Q: What is the target, and where is the binder meant to sit?

A: It is a C1q-like domain-containing protein from the Bacillus cereus group, possibly just one domain of it. The site spans several strands and their neighboring loops. All structures and outcomes here are computed predictions of binding, and none comes from an assay.

Q: Here is the target sequence: MNFRAEKNVAQSFTSPADIQVSYGSIIFNNGGGYSPVTNTFTAPINGIYLFSASIGFNPTLGTISTLRITIRKNLVSVASQTGTITTGGTPQLEITTIIDLLAGQTIDIQFSAAENGTLTVGSSNFFSGALLP
And here is the starting binder, a 117-residue nanobody: QVQLVESGGGLVQAGGSLRLSCAASGISVSSVDLAWYRQDPGKQRALVARITKGGSALYDDSVKGRFTISRDNAKNTVHLQMNSLKPEDTAVYYCNALDPVLFKFYWGQGTQVTVSS

Backbone model:
């Protein structure tokens, strides 16, 4: 049971908000747990899973942006990372954690930022996971 | 307990000015990012201006050159000077503090600004 999806559609973000991140390009989806329609992994079987996700963000008026990426289990935060950037670069923020799941439980990625802007696309912007032995 | 209390809203004619004030308690304004948001009926709050704890300010394009955000560390306050007001500036304005380590937003109760033509 493992998957990798990459972001293929930019997402507008308006502060303040929490939004689900879309990852629509399936690279692989062994076991069928990931849905690009819901942007959600549903565990096919009980187990301990590793998840990793990455997002990029272009602030509309950006010289400084504080970002948060969150992994949610059943729509409840179980891990977050916060990053602050300065000047007109494109910030990239990543998160990795291990989560115990029962079959049918869900994992998705939530994003927030202090500024308005756009979540970017490309192979550096991914959501992946694997069942551990 | 973090509290933010806005004041200075009201009714003003187009072309006029208002100065919004926000008194903070339970946090130091020097340690957080501060902002003013506006909310129109039935819409989400929208960022108007932000000042970082390092002193950099940014503004929505619709208010650049007319509004100025400032921080007073000694009084523990944040202000929004609103000049050349237009009817479209009518909204409830909210004071906001963001703890950038916790990524936690703190909000005031809002103050009404009404600009008549």
């Amino acid at each position: 049971m493992n998957f990798r999806a990459e972001k293929n559609v930019a997402q507008s973000f308006t502060s303040p908000a929490d939004i689900q991140v879309s990852y629509g390009s399936i690279i692989f989806n062994n076991g069928g747990g990931y849905s690009p329609v819901t942007n959600t992994f549903t565990a096919p079987i009980n187990g301990i899973y590793l998840f990793s996700a990455s997002i990029g963000f272009n602030p509309t008026l950006g010289t400084i942006s504080t970002l948060r990426i969150t992994i949610r289990k059943n729509l409840v935060s179980v891990a977050s990372q916060t990053g602050t950037i300065t000047t007109g670069g494109t910030p990239q923020l990543e998160i990795t954690t291990i989560i115990d799941l029962l079959a049918g439980q869900t994992i998705d990625i939530q994003f927030s930022a202090a500024e308005n802007g756009t979540l970017t696309v490309g192979s550096s912007n991914f959501f992946s996971g694997a069942l551990l032995p | 307990q973090v509290q933010l209390v806005e004041s200075g809203g009201g009714l003003v004619q187009a072309g006029g000015s208002l100065r919004l004030s926000c008194a903070a308690s339970g946090i130091s304004v020097s340690s957080v990012d501060l902002a003013w948001y506006r909310q129109d009926p039935g819409k989400q709050r929208a960022l108007v201006a932000r000042i970082t704890k390092g002193g950099s300010a940014l503004y929505d394009d619709s208010v650049k050159g007319r509004f100025t955000i400032s921080r007073d560390n000694a009084k523990n306050t944040v202000h929004l000077q609103m000049n050349s007001l237009k009817p479209e500036d009518t909204a409830v304005y909210y004071c906001n503090a963001l703890d950038p380590v916790l990524f936690k937003f703190y909000w005031g109760q809002g103050t009404q600004v009404t600009v008549s033509s």
Numbering each chain sequentially, without an antibody scheme, how do they meet?

A: In the binder's CDR3, F103 lies against target T66, L67, R68, S112 and A113, with a backbone hydrogen bond to R68. In CDR2, R50 rests on target A114 and forms a salt bridge with E115, L58 also contacts E115, and T52 meets target I64. Framework residues Y37 and W107 touch target P16, and Y37 hydrogen-bonds to target S15. This is the initial parent sequence, which a variant replaces only by outperforming it.

Q: What happens with R to N at position 50 and F to Q at position 105?

A: The variant badly underperforms in silico. Asparagine lacks the charge to replace the salt bridge with target E115, and glutamine removes a ring that grazes target S15, A113 and A114. No reliable binding arrangement emerges, so the new contacts are unknown.

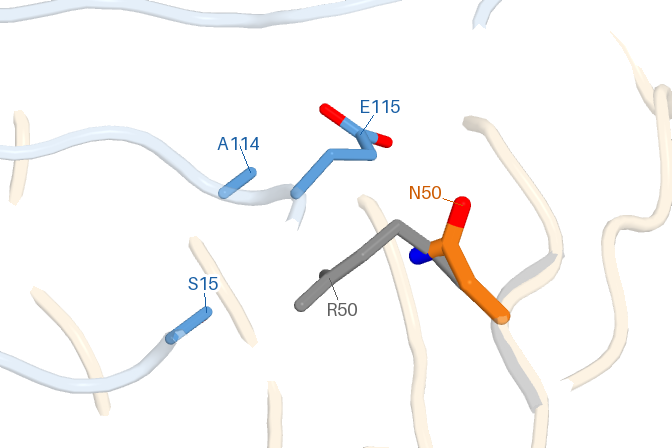
R to N at position 50, overlaid on the parent's pose near target S15, A114 and E115, with the old side chain gray, the new one orange and target residues blue. Only one of the repeated predictions is pictured each time, with dashes for its possible hydrogen bonds; the text goes by what most predictions agree on, which may be fewer bonds.

Q: And A to T at position 57 with L to F at position 98?

A: This pair is expected to reduce affinity. Binder A57 has no lasting target contact, and L98 only brushes target T66 and A114. The variant's placement is uncertain, and such faint contacts do not explain the decline.

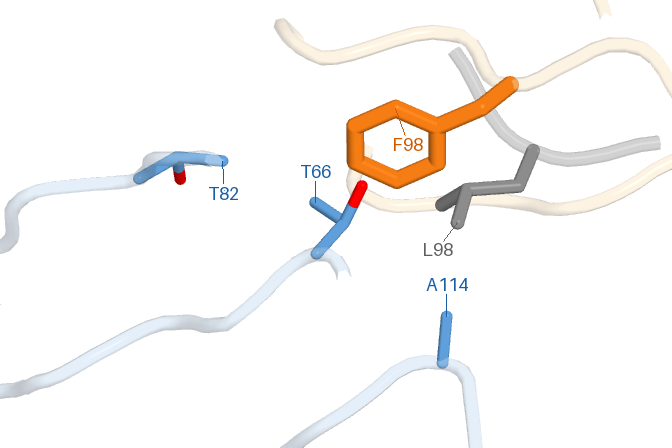
L to F at position 98, beside target T66, T82 and A114.

Q: What about R to V at position 50 and L to Y at position 98?

A: Together they are predicted to destabilize the complex severely. Valine cannot pair with target E115, while tyrosine adds bulk near target T66 and A114. Either could account for the absence of a clear docking.

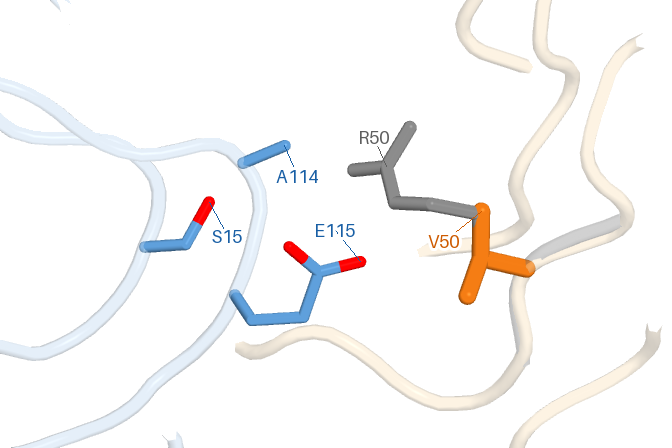
R to V at position 50, overlaid on the parent's pose near target S15, A114 and E115.

Q: How does L to K at position 58 fare with L to F at position 98?

A: It underperforms the parent sequence in silico. Lysine might seem a natural partner for target E115, which binder L58 touches, but the model finds no dependable arrangement showing such a pairing. The phenylalanine mutation also appears in an earlier losing variant, so lysine cannot be singled out.

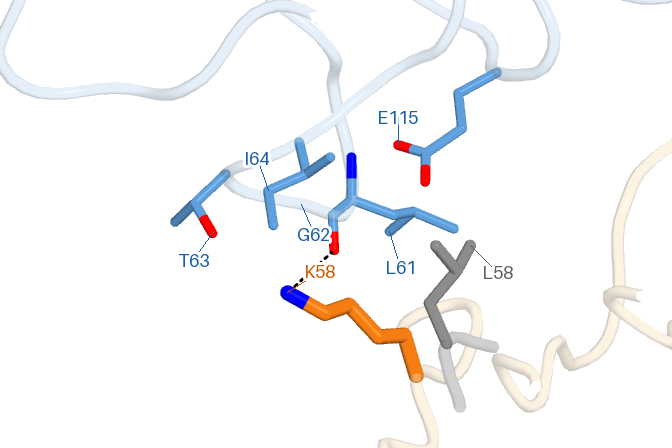
L to K at position 58, beside target L61, G62, I64 and E115.

Q: Suppose we take T to I at position 52 and F to D at position 103?

A: A large drop in affinity is expected. Isoleucine is a chemically reasonable neighbor for target I64, but aspartate swaps the broadly packed F103 ring for a small, charged group. That plausibly leaves the binder without a settled position, despite the positive target R68 nearby.

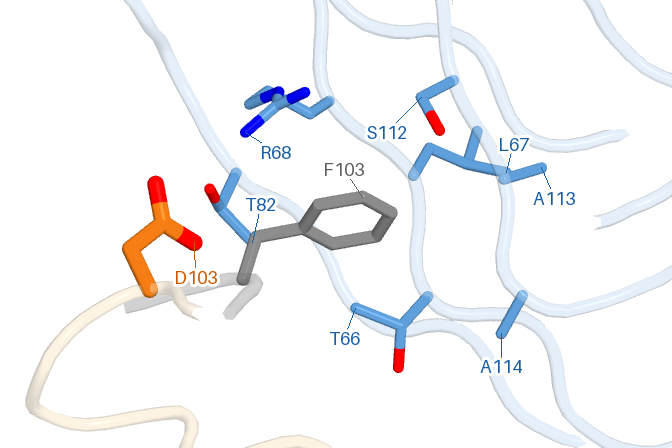
F to D at position 103, overlaid on the parent's pose near target T66, L67, R68, S112 and A113.

Q: What of L to K at position 58, P to H at position 100 and F to Q at position 103?

A: In silico, this variant underperforms by a wide margin. It alters the contact with target E115, replaces a proline skimming target T66, T82 and T84, and removes the F103 ring. No convincing complex forms; glutamine's poor imitation of a flat, nonpolar face is one possible cause.

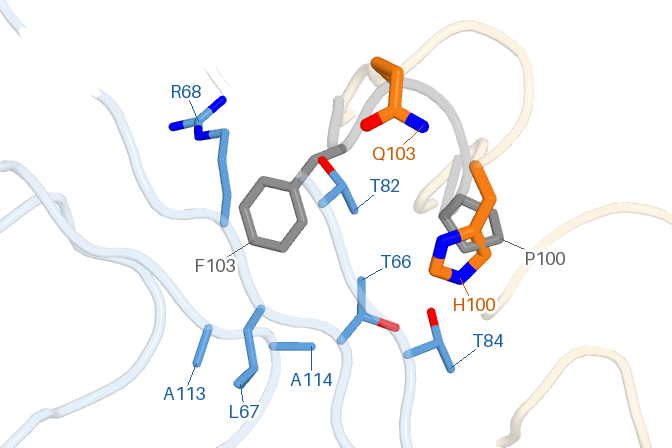
F to Q at position 103 and P to H at position 100, overlaid on the parent's pose near target T66, R68, T82 and T84.

Q: And R to L at position 50 with T to M at position 52?

A: These mutations are predicted to destabilize the complex greatly. Methionine puts a longer chain beside target I64, and leucine offers no charge to target E115. The docking is unresolved, again consistent with a need for the salt bridge.

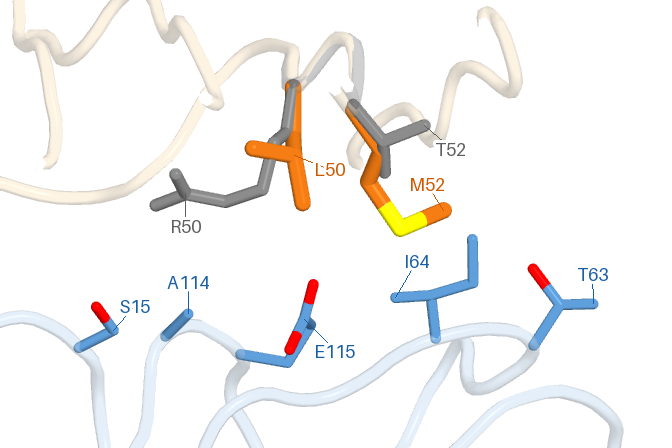
R to L at position 50 and T to M at position 52, overlaid on the parent's pose near target I64, A114 and E115.

Q: What do S to L at position 56 and P to L at position 100 do?

A: They are expected to reduce affinity sharply. Binder S56 only grazes target I64, and P100 sits lightly against the target's threonines. With no trustworthy placement for the leucines, the contacts leave the size of the loss unexplained.

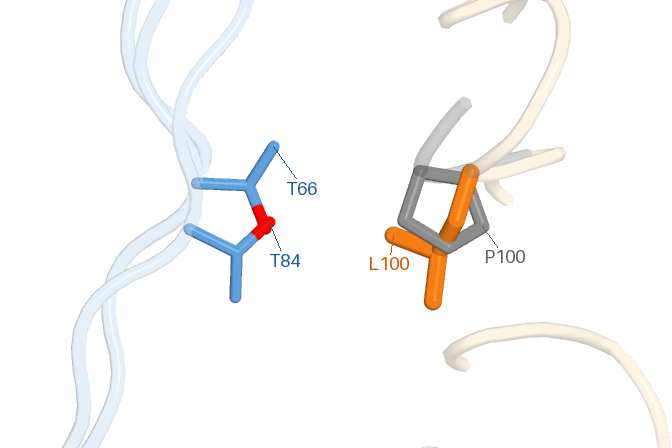
P to L at position 100, overlaid on the parent's pose near target T66 and T84.

Q: How about S to W at position 56 and P to W at position 100?

A: The variant falls far behind, underperforming in silico. Large rings replace small residues near target I64 and target T66, T82 and T84. Crowding is conceivable, though the binder's position is too uncertain to show it.

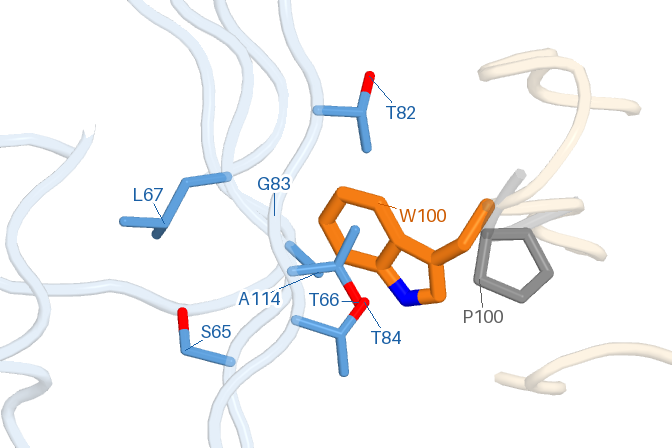
P to W at position 100, overlaid on the parent's pose near target T66, T82 and T84.

Q: What follows from L to R at position 58 and F to V at position 103?

A: The prediction is a strongly destabilized complex. Arginine adds charge near target E115, and valine keeps position 103 nonpolar but probably cannot span target T66 to A113 as the ring does. No definite binding mode appears.

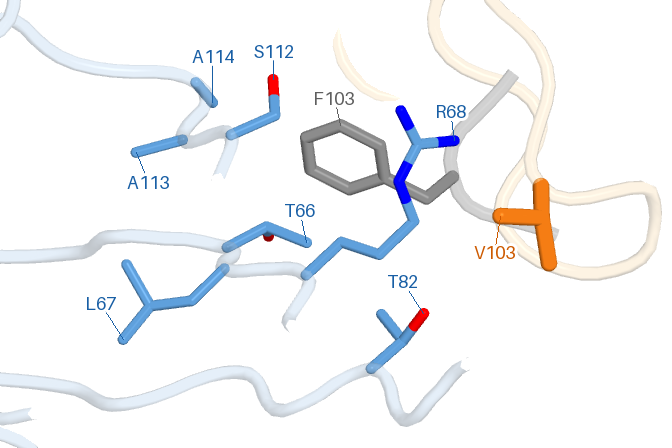
F to V at position 103, overlaid on the parent's pose near target T66, L67, R68, S112 and A113.

Q: And P to N at position 100 with F to W at position 105?

A: This variant outperforms in silico and becomes the parent sequence. Where proline only skims the surface, N100 hydrogen-bonds to target T66. W105 rests against target P16 and A114, turning phenylalanine's glancing touch into real packing, and binder L98 now presses on A114 too. An amide suits threonine hydroxyls and a broad ring suits proline, so either mutation may contribute.

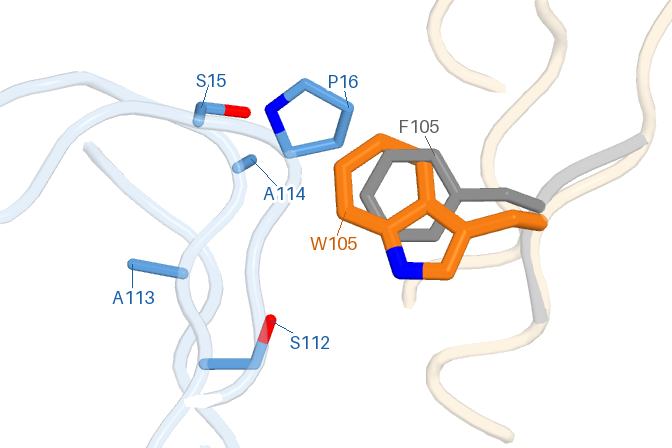
F to W at position 105, beside target S15, P16 and A114.

Q: What about T to I at position 52, A to T at position 57 and V to T at position 101?

A: They are expected to enhance affinity substantially, and all are carried into the new parent sequence. Binder T52 has no steady contact in the outgoing parent, whereas I52 packs against target I64, a good hydrophobic match. T57 brushes I64, and T101 grazes target T82 much as valine does. Binder S56 also settles onto I64, while binder L58 and D61 meet target L61.

Some contacts go: binder R45 and L98 stop packing against target P16 and A114, respectively, and N100 loses its bond to target T66, now bonding to T82 and T84. No mutation earns sole credit. Both I52 and T57 appear in earlier losing variants, showing how much the outcome depends on context.

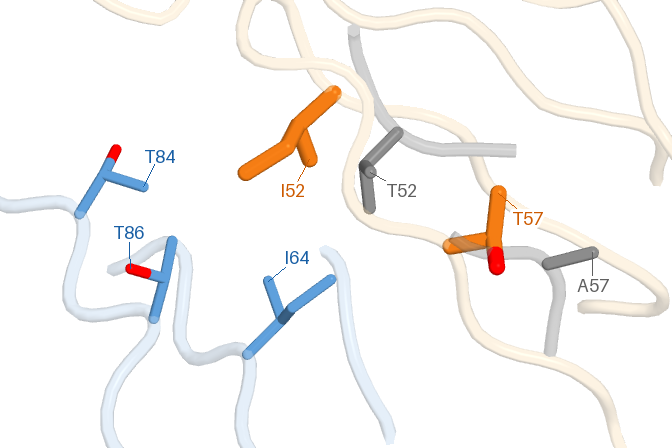
T to I at position 52 and A to T at position 57, with target I64, T84 and T86.

Q: What happens with R to Y at position 50, L to N at position 58 and N to T at position 100?

A: The combination is predicted to destabilize the complex heavily, and it has no clear placement. It removes the charge facing target E115, the leucine against target L61 and E115, and the amide bonding to target T84. Any of these could matter.

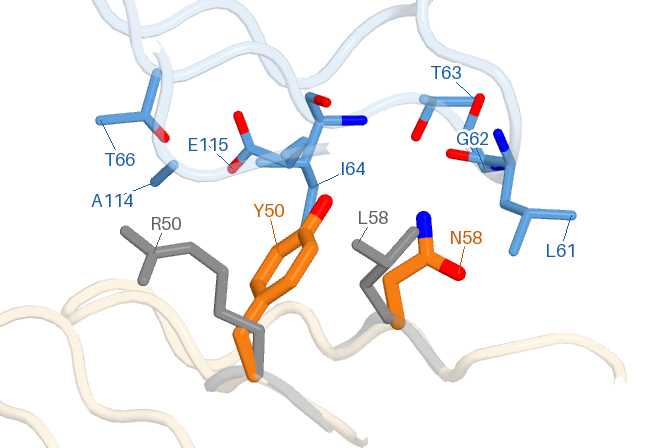
R to Y at position 50 and L to N at position 58, overlaid on the parent's pose near target L61, A114 and E115.

Q: And R to G at position 50 with F to Y at position 103?

A: Affinity is expected to be much reduced. Glycine gives up the side chain contacting target A114 and E115, while tyrosine adds a hydroxyl to a ring that now also touches target T82. The docking is unreliable, and since the salt bridge is gone, this says little about tyrosine alone.

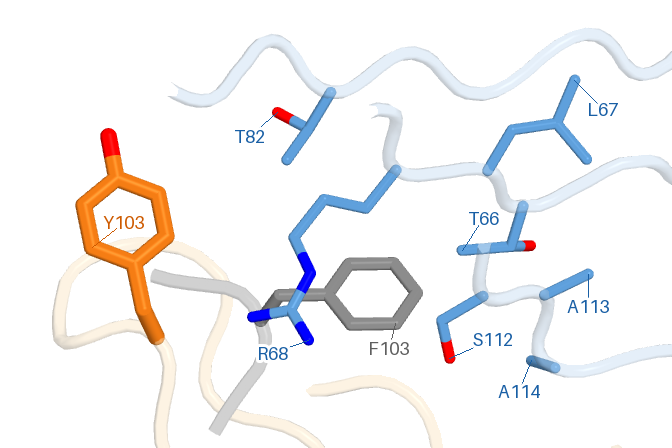
F to Y at position 103, overlaid on the parent's pose near target T66, R68, T82 and A113.

Q: How do L to F at position 58 and L to I at position 98 fare?

A: They underperform dramatically in silico, with no settled arrangement. Both stay hydrophobic, so shape may matter, either against target L61 and E115 or where binder L98 brushes target T66 and A114.

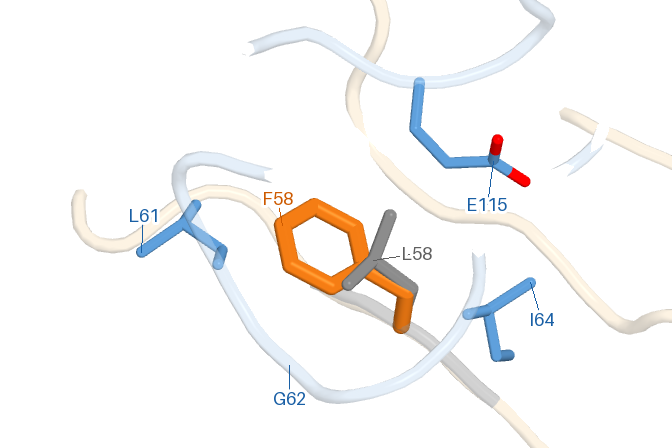
L to F at position 58, overlaid on the parent's pose near target L61, I64 and E115.

Q: What of S to Y at position 31, T to A at position 57 and F to K at position 103?

A: A major destabilization of the complex is predicted. Binder S31, in CDR1, has no regular target contact, and T57 only grazes target I64. Lysine is the likelier reason no firm docking emerges, since it removes the ring and brings positive charge toward target R68.

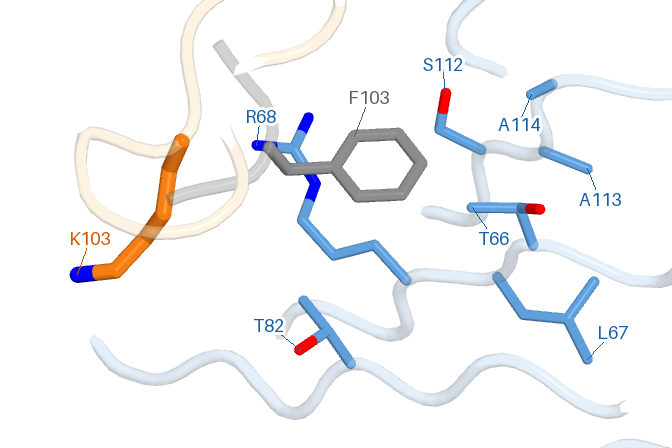
F to K at position 103, overlaid on the parent's pose near target T66, R68, T82 and A113.

Q: And S to D at position 56 with F to I at position 103?

A: This pair is expected to reduce affinity steeply. Aspartate places a charge where serine lies against hydrophobic target I64, and branched isoleucine probably covers less of the strands than phenylalanine. The new contacts cannot be established.

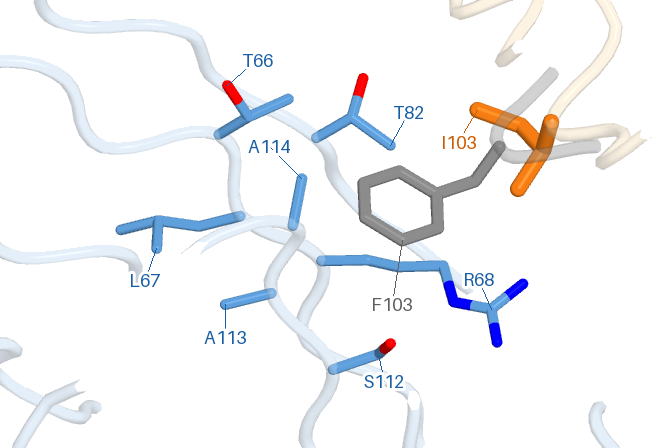
F to I at position 103, overlaid on the parent's pose near target T66, R68, T82 and A113.

Q: What about L to S at position 58 and W to F at position 105?

A: The variant underperforms markedly in silico and lacks a credible docking. Serine shrinks the side chain touching target L61 and E115, and phenylalanine restores the smaller ring near target P16 and A114. Lost packing at either place could be responsible.

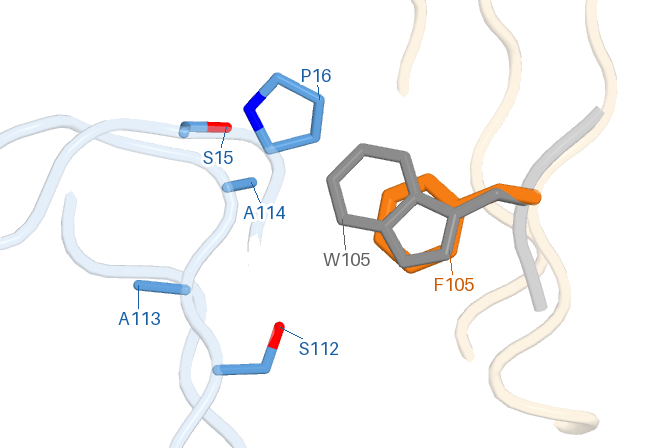
W to F at position 105, overlaid on the parent's pose near target S15, P16 and A114.

Q: Which design comes out best overall?

A: The one carrying I52, T57, N100, T101 and W105. It far outperforms the starting binder in silico, although confidence in its modelled interface is only moderate.

Its sequence is: QVQLVESGGGLVQAGGSLRLSCAASGISVSSVDLAWYRQDPGKQRALVARIIKGGSTLYDDSVKGRFTISRDNAKNTVHLQMNSLKPEDTAVYYCNALDNTLFKWYWGQGTQVTVSS

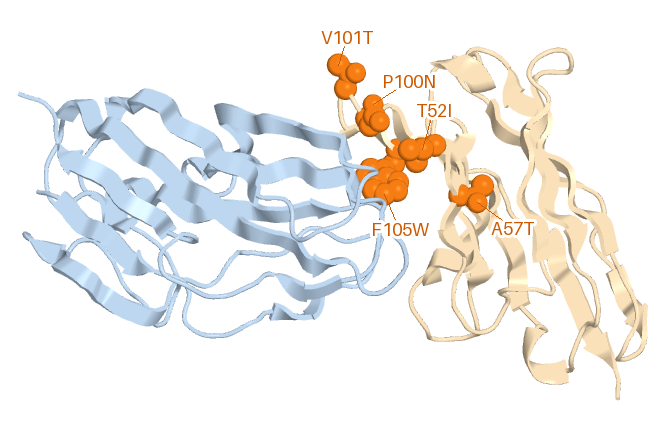
The whole final complex, with the target pale blue, the binder pale orange and side chains that differ from the start as orange spheres.

Q: What does this target want from a binder?

A: The predictions favor phenylalanine at position 103, lying across the strands around target T66, R68 and A113, and arginine at 50, paired with target E115. They favor hydrophobic isoleucine at 52 and small serine at 56 against target I64, with leucine at 58 against target L61 and E115. Asparagine at 100 offers hydrogen bonds to the target's threonines, while aromatic W105, Y37 and W107 gather around target P16.

They disfavor variants that remove the charge at 50, replace the ring at 103, put bulky side chains at 56 and 100, or swap the leucines at 58 and 98. Every variant combines mutations, so each of these preferences remains an inference.